# A helical minibinder on a bacterial acetyltransferase

An aspartate stood out among the hydrophobic side chains of a helix on the target, a bacterial GCN5-related N-acetyltransferase. A 64-residue minibinder laid two helices across this arginine-fringed patch.

Target sequence: MVGDGFHIELLGAQDRGAFCSGVDALDRYFRERVTQDVRRRVSNCFVLLDAENQVAGYYTFAAAGIPLTDLPESLTKRLPRYPSLPAGLIGRLAVERRYQRRGLGALLVVDAVARALRAEPAIYALVVDAKDEHAAAFYARLGFHRFTSQSNRLFIPISEIAKRLSGQEK

Starting binder: QENFFGDEDSKHEEKYMKFLRKEFNEFVKKIKKRGGEISEEELQELQRNMIERIEEFWEKIFER

The aspartate, target Asp111, hydrogen-bonded to binder Gln47, while binder Phe24 covered target Val109, Val110, Val113 and Leu142. All structures and outcomes here were computed, and none was tested experimentally. Each trial introduced mutations into the template, the best binder up to that point.

## Along the two helices

In the first trial, K29R+R48P was predicted to lower affinity. Binder Lys29 had rested on target Leu165, and binder Arg48 had grazed target Gly3. The variant could not be placed reliably. Proline may have disrupted the second helix, although neither mutation was tried alone.

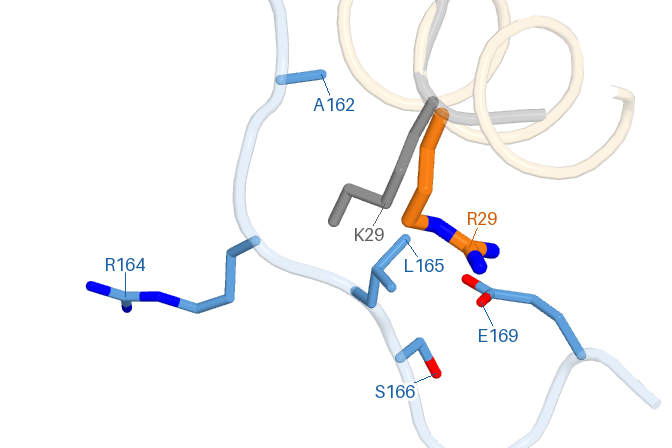
K29R overlaid on the earlier pose, with the old side chain gray, the new one orange, and target residues including Leu165 blue. Each close-up shows one of several predicted models, with close polar atoms joined by dashes; some don't hold up in repeat predictions, and the text doesn't count them.

Once L20G+V28I+Q47I was introduced, the binder was expected to hold more loosely. The original residues had met target Gly103, Val113 and Ile161, and Leu107 and Asp111, respectively. No dependable pose emerged; glycine, which removes a side chain and destabilizes helices, was one plausible cause.

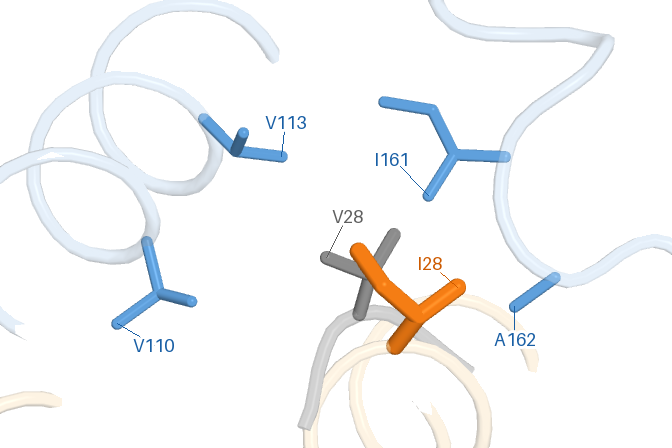
V28I overlaid on the earlier pose beside target Val113 and Ile161.

Next came I38L+I51A; predicted binding improved, and the pair entered the template. In the binder's loop, Leu38 kept the packing against target Arg118 and added a backbone hydrogen bond to it. Binder Ala51 retained target Phe6 but gave up Gly3 and Leu107. Better seating of the loop may have outweighed that loss.

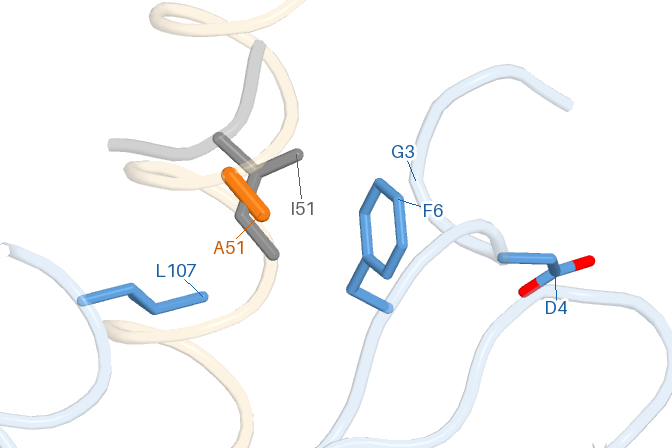
I51A beside target Gly3, Phe6 and Leu107.

## The aromatic contacts

With F4L+Y16K+Q44I, affinity was predicted to fall. Binder Phe4 had touched target Phe138, binder Tyr16 had lain over target Arg102 and Gly103, and binder Gln44 had scarcely reached target Ile8. The new pose was uncertain, but losing two rings and bringing lysine near an arginine could both have hurt.

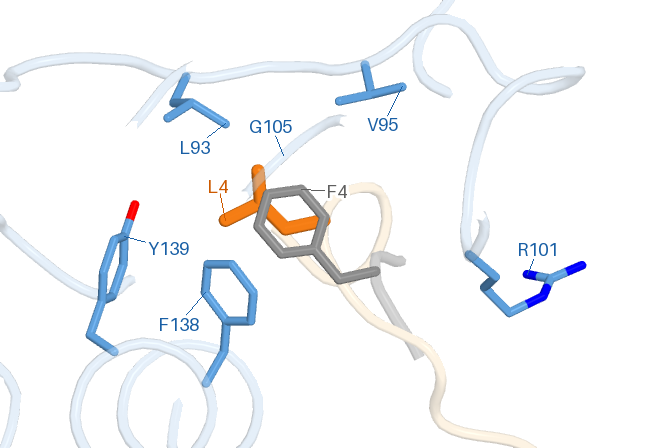
F4L with target Arg101, Phe138 and Tyr139.

After R21F+L38Y+W58D, the modelled binder held more loosely. Binder Arg21 and Leu38 had hydrogen-bonded to target Arg141 and Arg118, respectively, and binder Trp58 had leaned on target Arg101 and Arg102. Without a trustworthy pose, the loss could not be assigned among these separate sites.

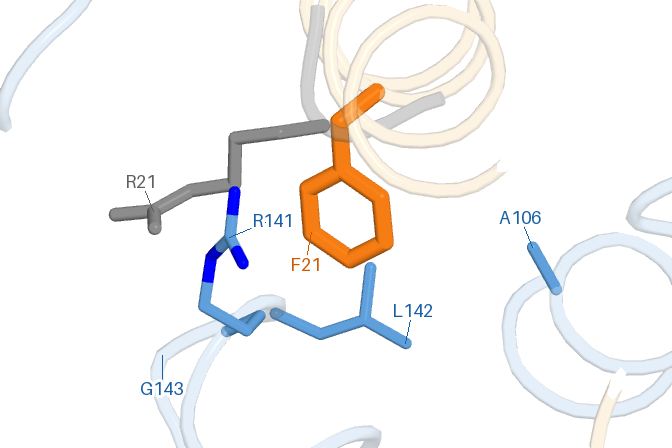
R21F overlaid on the earlier pose near target Arg141 and Leu142.

The next trial was F24T; relative to the template, predicted binding deteriorated. Binder Phe24 had spanned target Val109, Val110, Leu142 and Ile161, of which threonine reached only Val110. The small, partly polar replacement probably left this hydrophobic hollow underfilled.

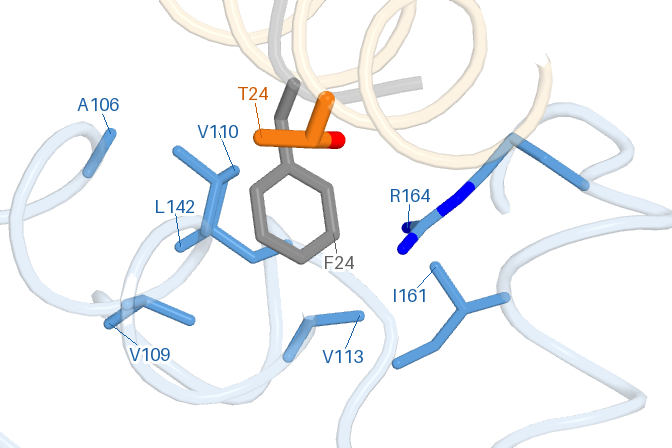
F24T amid target Val109, Val110, Leu142 and Ile161.

## Along the target's central helix

In the case of Q47L, affinity was predicted to rise, and leucine joined the template. Binder Leu47 surrendered the hydrogen bond to target Asp111 but packed against that residue, Leu107 and Ile8. Nonpolar contact apparently mattered more here than a hydrogen bond that water could also supply.

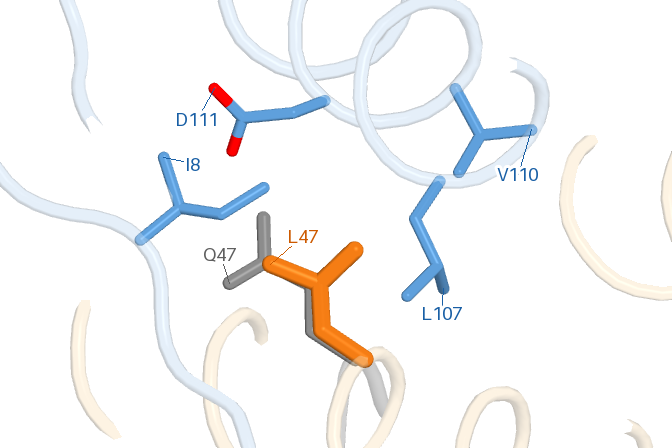
Q47L beside target Ile8, Leu107 and Asp111.

Once K29L+I54A was made, the computed grip loosened. Binder Leu29 gained contact with target Leu165, while binder Ala54 brushed target Arg102, much as isoleucine had. These local changes did not explain the decline.

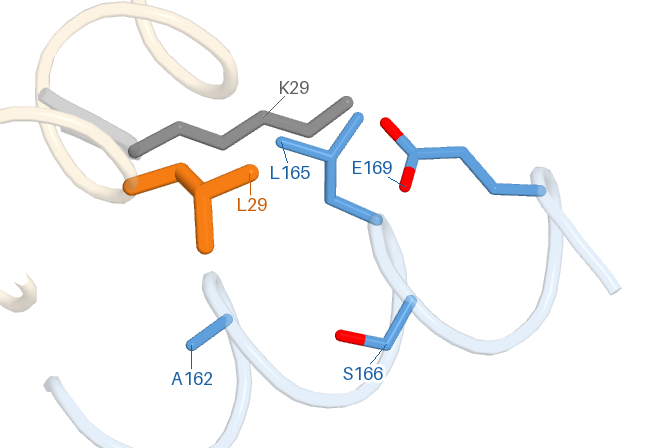
K29L near target Ala162 and Leu165.

V28S followed; against the template, predicted binding worsened. Binder Val28 had bridged target Val113 and Ile161, whereas serine touched only the latter. In this template, the smaller polar side chain probably covered the patch less well.

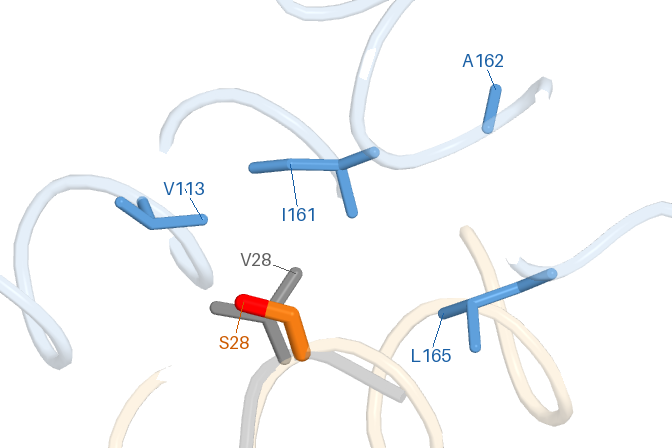
V28S beside target Val113 and Ile161.

With L47D, affinity was expected to decrease. Binder Asp47 still met target Leu107 but lost Ile8 and brought its negative charge close to target Asp111. Repulsion and poorer hydrophobic packing were both likely costs.

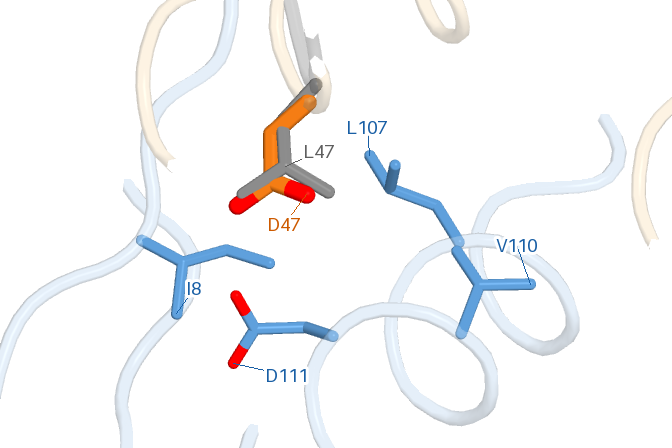
L47D with target Ile8, Leu107 and Asp111.

## The arginine pair

After E13I+E40I, the binder was predicted to hold far more loosely. Binder Glu13 had only skimmed target Arg141, but binder Glu40 had formed salt bridges with target Arg115 and Arg118. No reliable pose remained, and isoleucine could not have supplied that charge pairing.

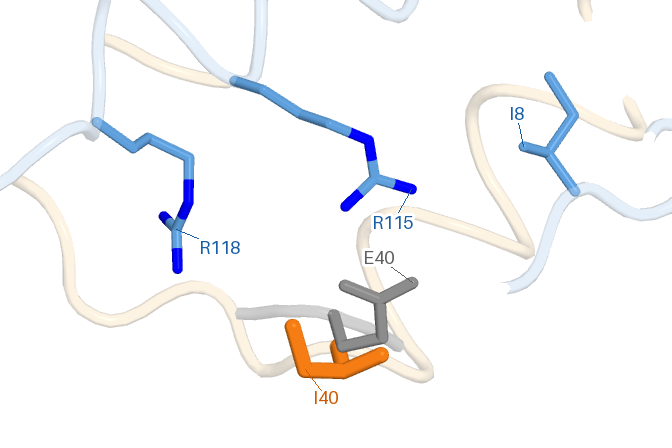
E40I near target Arg115 and Arg118.

Then came E40F alone; relative to the template, predicted binding deteriorated sharply. The pose was again unresolved. This single mutation suggested that the carboxylate facing target Arg115 and Arg118 was important, and that an aromatic ring was no substitute despite its ability to stack on arginine.

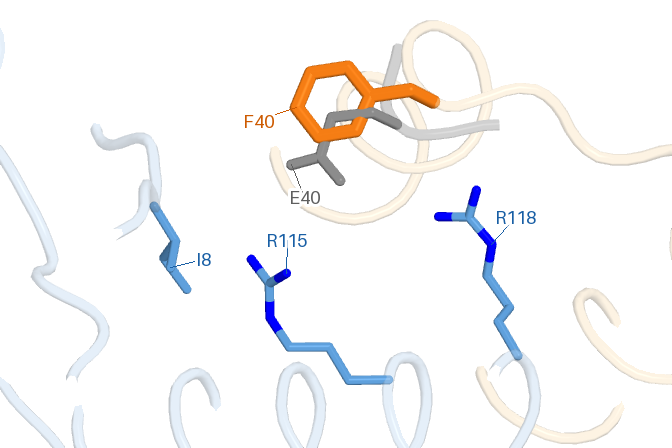
E40F with target Ile8, Arg115 and Arg118.

## From the N-terminal strand to the central patch

With E14D+K32I+Q44N, affinity was predicted to increase, and all three mutations were kept. Binder Asn44 preserved a hydrogen bond to the backbone of target Ile8 and added packing on neighbouring His7. Binder Ile32 stayed on target Ala162 but lost lysine's hydrogen bond to target Ser159, while binder Asp14 remained marginal. Binder Arg48 also settled onto target Gly5 and Phe6, so a closer fit around the strand may have contributed.

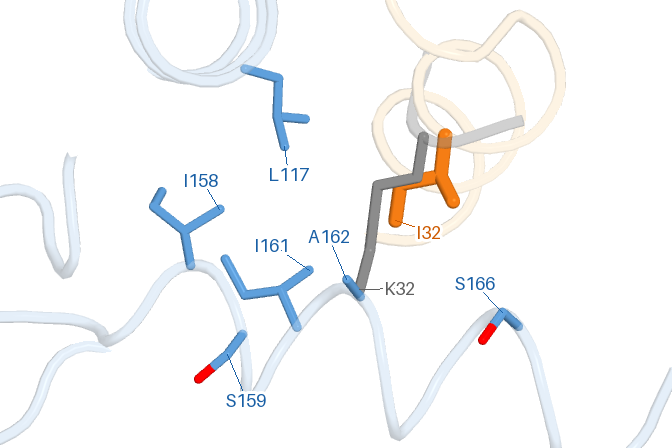
K32I beside target Ser159, Ile161 and Ala162.

Once M17T+L43M+R48V was introduced, modelled binding became much weaker. The original side chains had covered target Phe138 and Arg141, Ala114, and Gly5 and Phe6, respectively. The variant lacked a credible pose. Shorter, β-branched threonine and valine might have sacrificed both reach and helix stability.

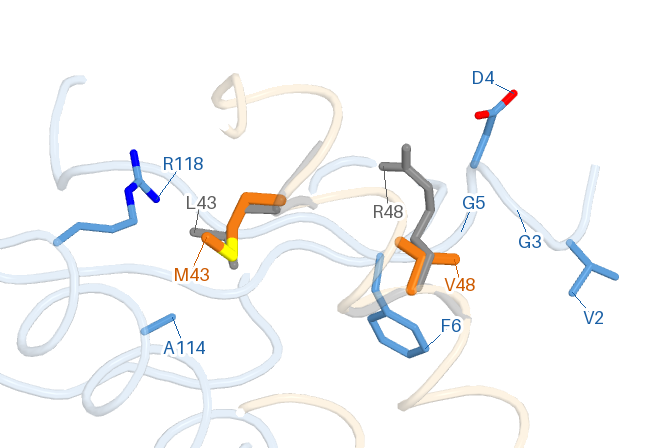
R48V and L43M with target Gly5, Phe6 and Ala114.

F24L+E40H came next; predicted binding fell far below the template's. Binder Phe24 had filled the hollow around target Val110, and binder Glu40 had paired with target Arg115 and Arg118. New contacts could not be established, but the result agreed with the earlier losses at each position.

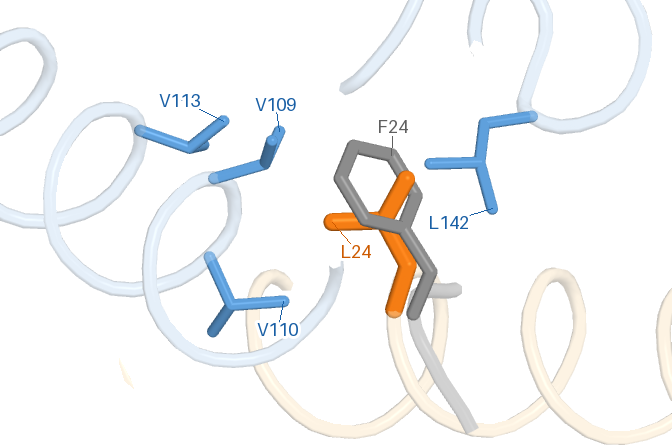
F24L amid target Val109, Val110, Val113 and Leu142.

## The C-terminal flank and the arginine loop

In the case of R21I+V28L+S39Q, predicted affinity stayed about level, and the template was unchanged. Binder Ile21 removed a positive charge near target Arg164 and exchanged target Leu142 for Arg141. Binder Leu28 additionally reached target Val110, which binder Met50 lost, while binder Gln39 remained peripheral. Gains and losses may have cancelled.

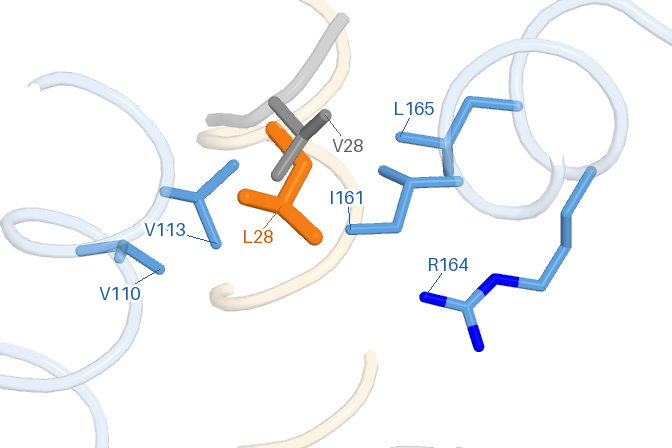
V28L with target Val110, Val113, Ile161 and Leu165.

After V28S+W58Y, the binder was expected to hold more tightly, and both mutations were carried forward. Binder Ser28 kept only target Val113, and binder Tyr58 lay against target Arg102 instead of Arg101. Binder Ile32 reached target Ile161, perhaps compensating for the missing valine. V28S alone had been unfavorable, but on an earlier template, so tyrosine could not take certain credit.

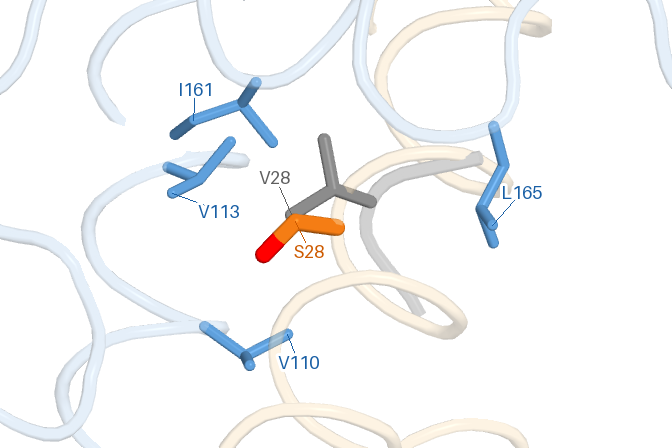
V28S near target Val113, Ile161 and Leu165.

Y16F+N25F+E56K followed; predicted binding improved, and the variant became the template. Binder Phe25 traded a hydrogen bond to target Arg164 for packing across target Gly143, Ile156, Ile161 and Arg164. Binder Phe16 lost tyrosine's hydrogen bonds but rested on target Arg102 and Gly103; binder position 56 made no lasting contact before or after. Broader nonpolar coverage was a plausible explanation, although no mutation was isolated.

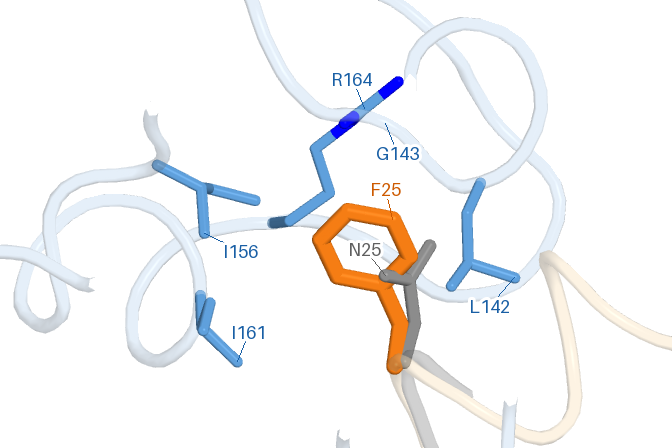
N25F beside target Gly143, Ile156, Ile161 and Arg164.

## The whole interface

That last variant was the best overall, with far better predicted binding than the start. It carried E14D+Y16F+N25F+V28S+K32I+I38L+Q44N+Q47L+I51A+E56K+W58Y.

Final binder: QENFFGDEDSKHEDKFMKFLRKEFFEFSKKIIKRGGELSEEELNELLRNMAERIEKFYEKIFER

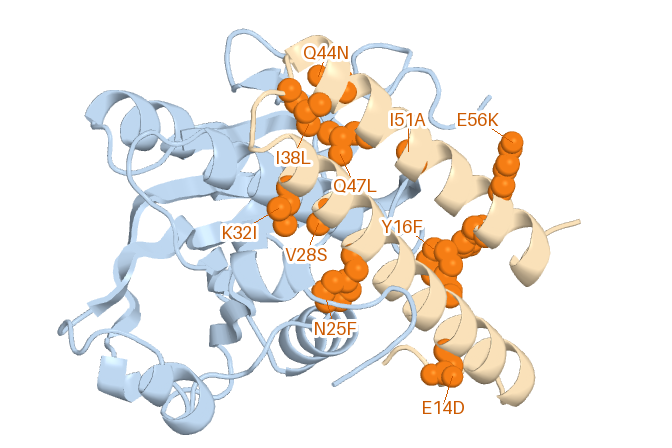
The final complex, with the target pale blue, the binder pale orange and side chains changed from the start shown as orange spheres.

The predictions favored a hydrophobic centre with an acidic anchor at its edge. Single mutations gave the clearest support to three binder residues: a large aromatic Phe24 over target Val109, Val110 and Leu142; a nonpolar Leu47 against target Ile8 and Leu107; and an acidic Glu40 facing target Arg115 and Arg118. Binder Phe16, Phe25, Ile32, Leu38, Asn44 and Tyr58 were favored only within combinations, and the preference at position 28 depended on context.

The changes to avoid, by these predictions, were shrinking binder Phe24, removing the charge of binder Glu40 and placing a carboxylate beside target Asp111. More tentatively, the predictions also disfavored proline or glycine within the binder's helices.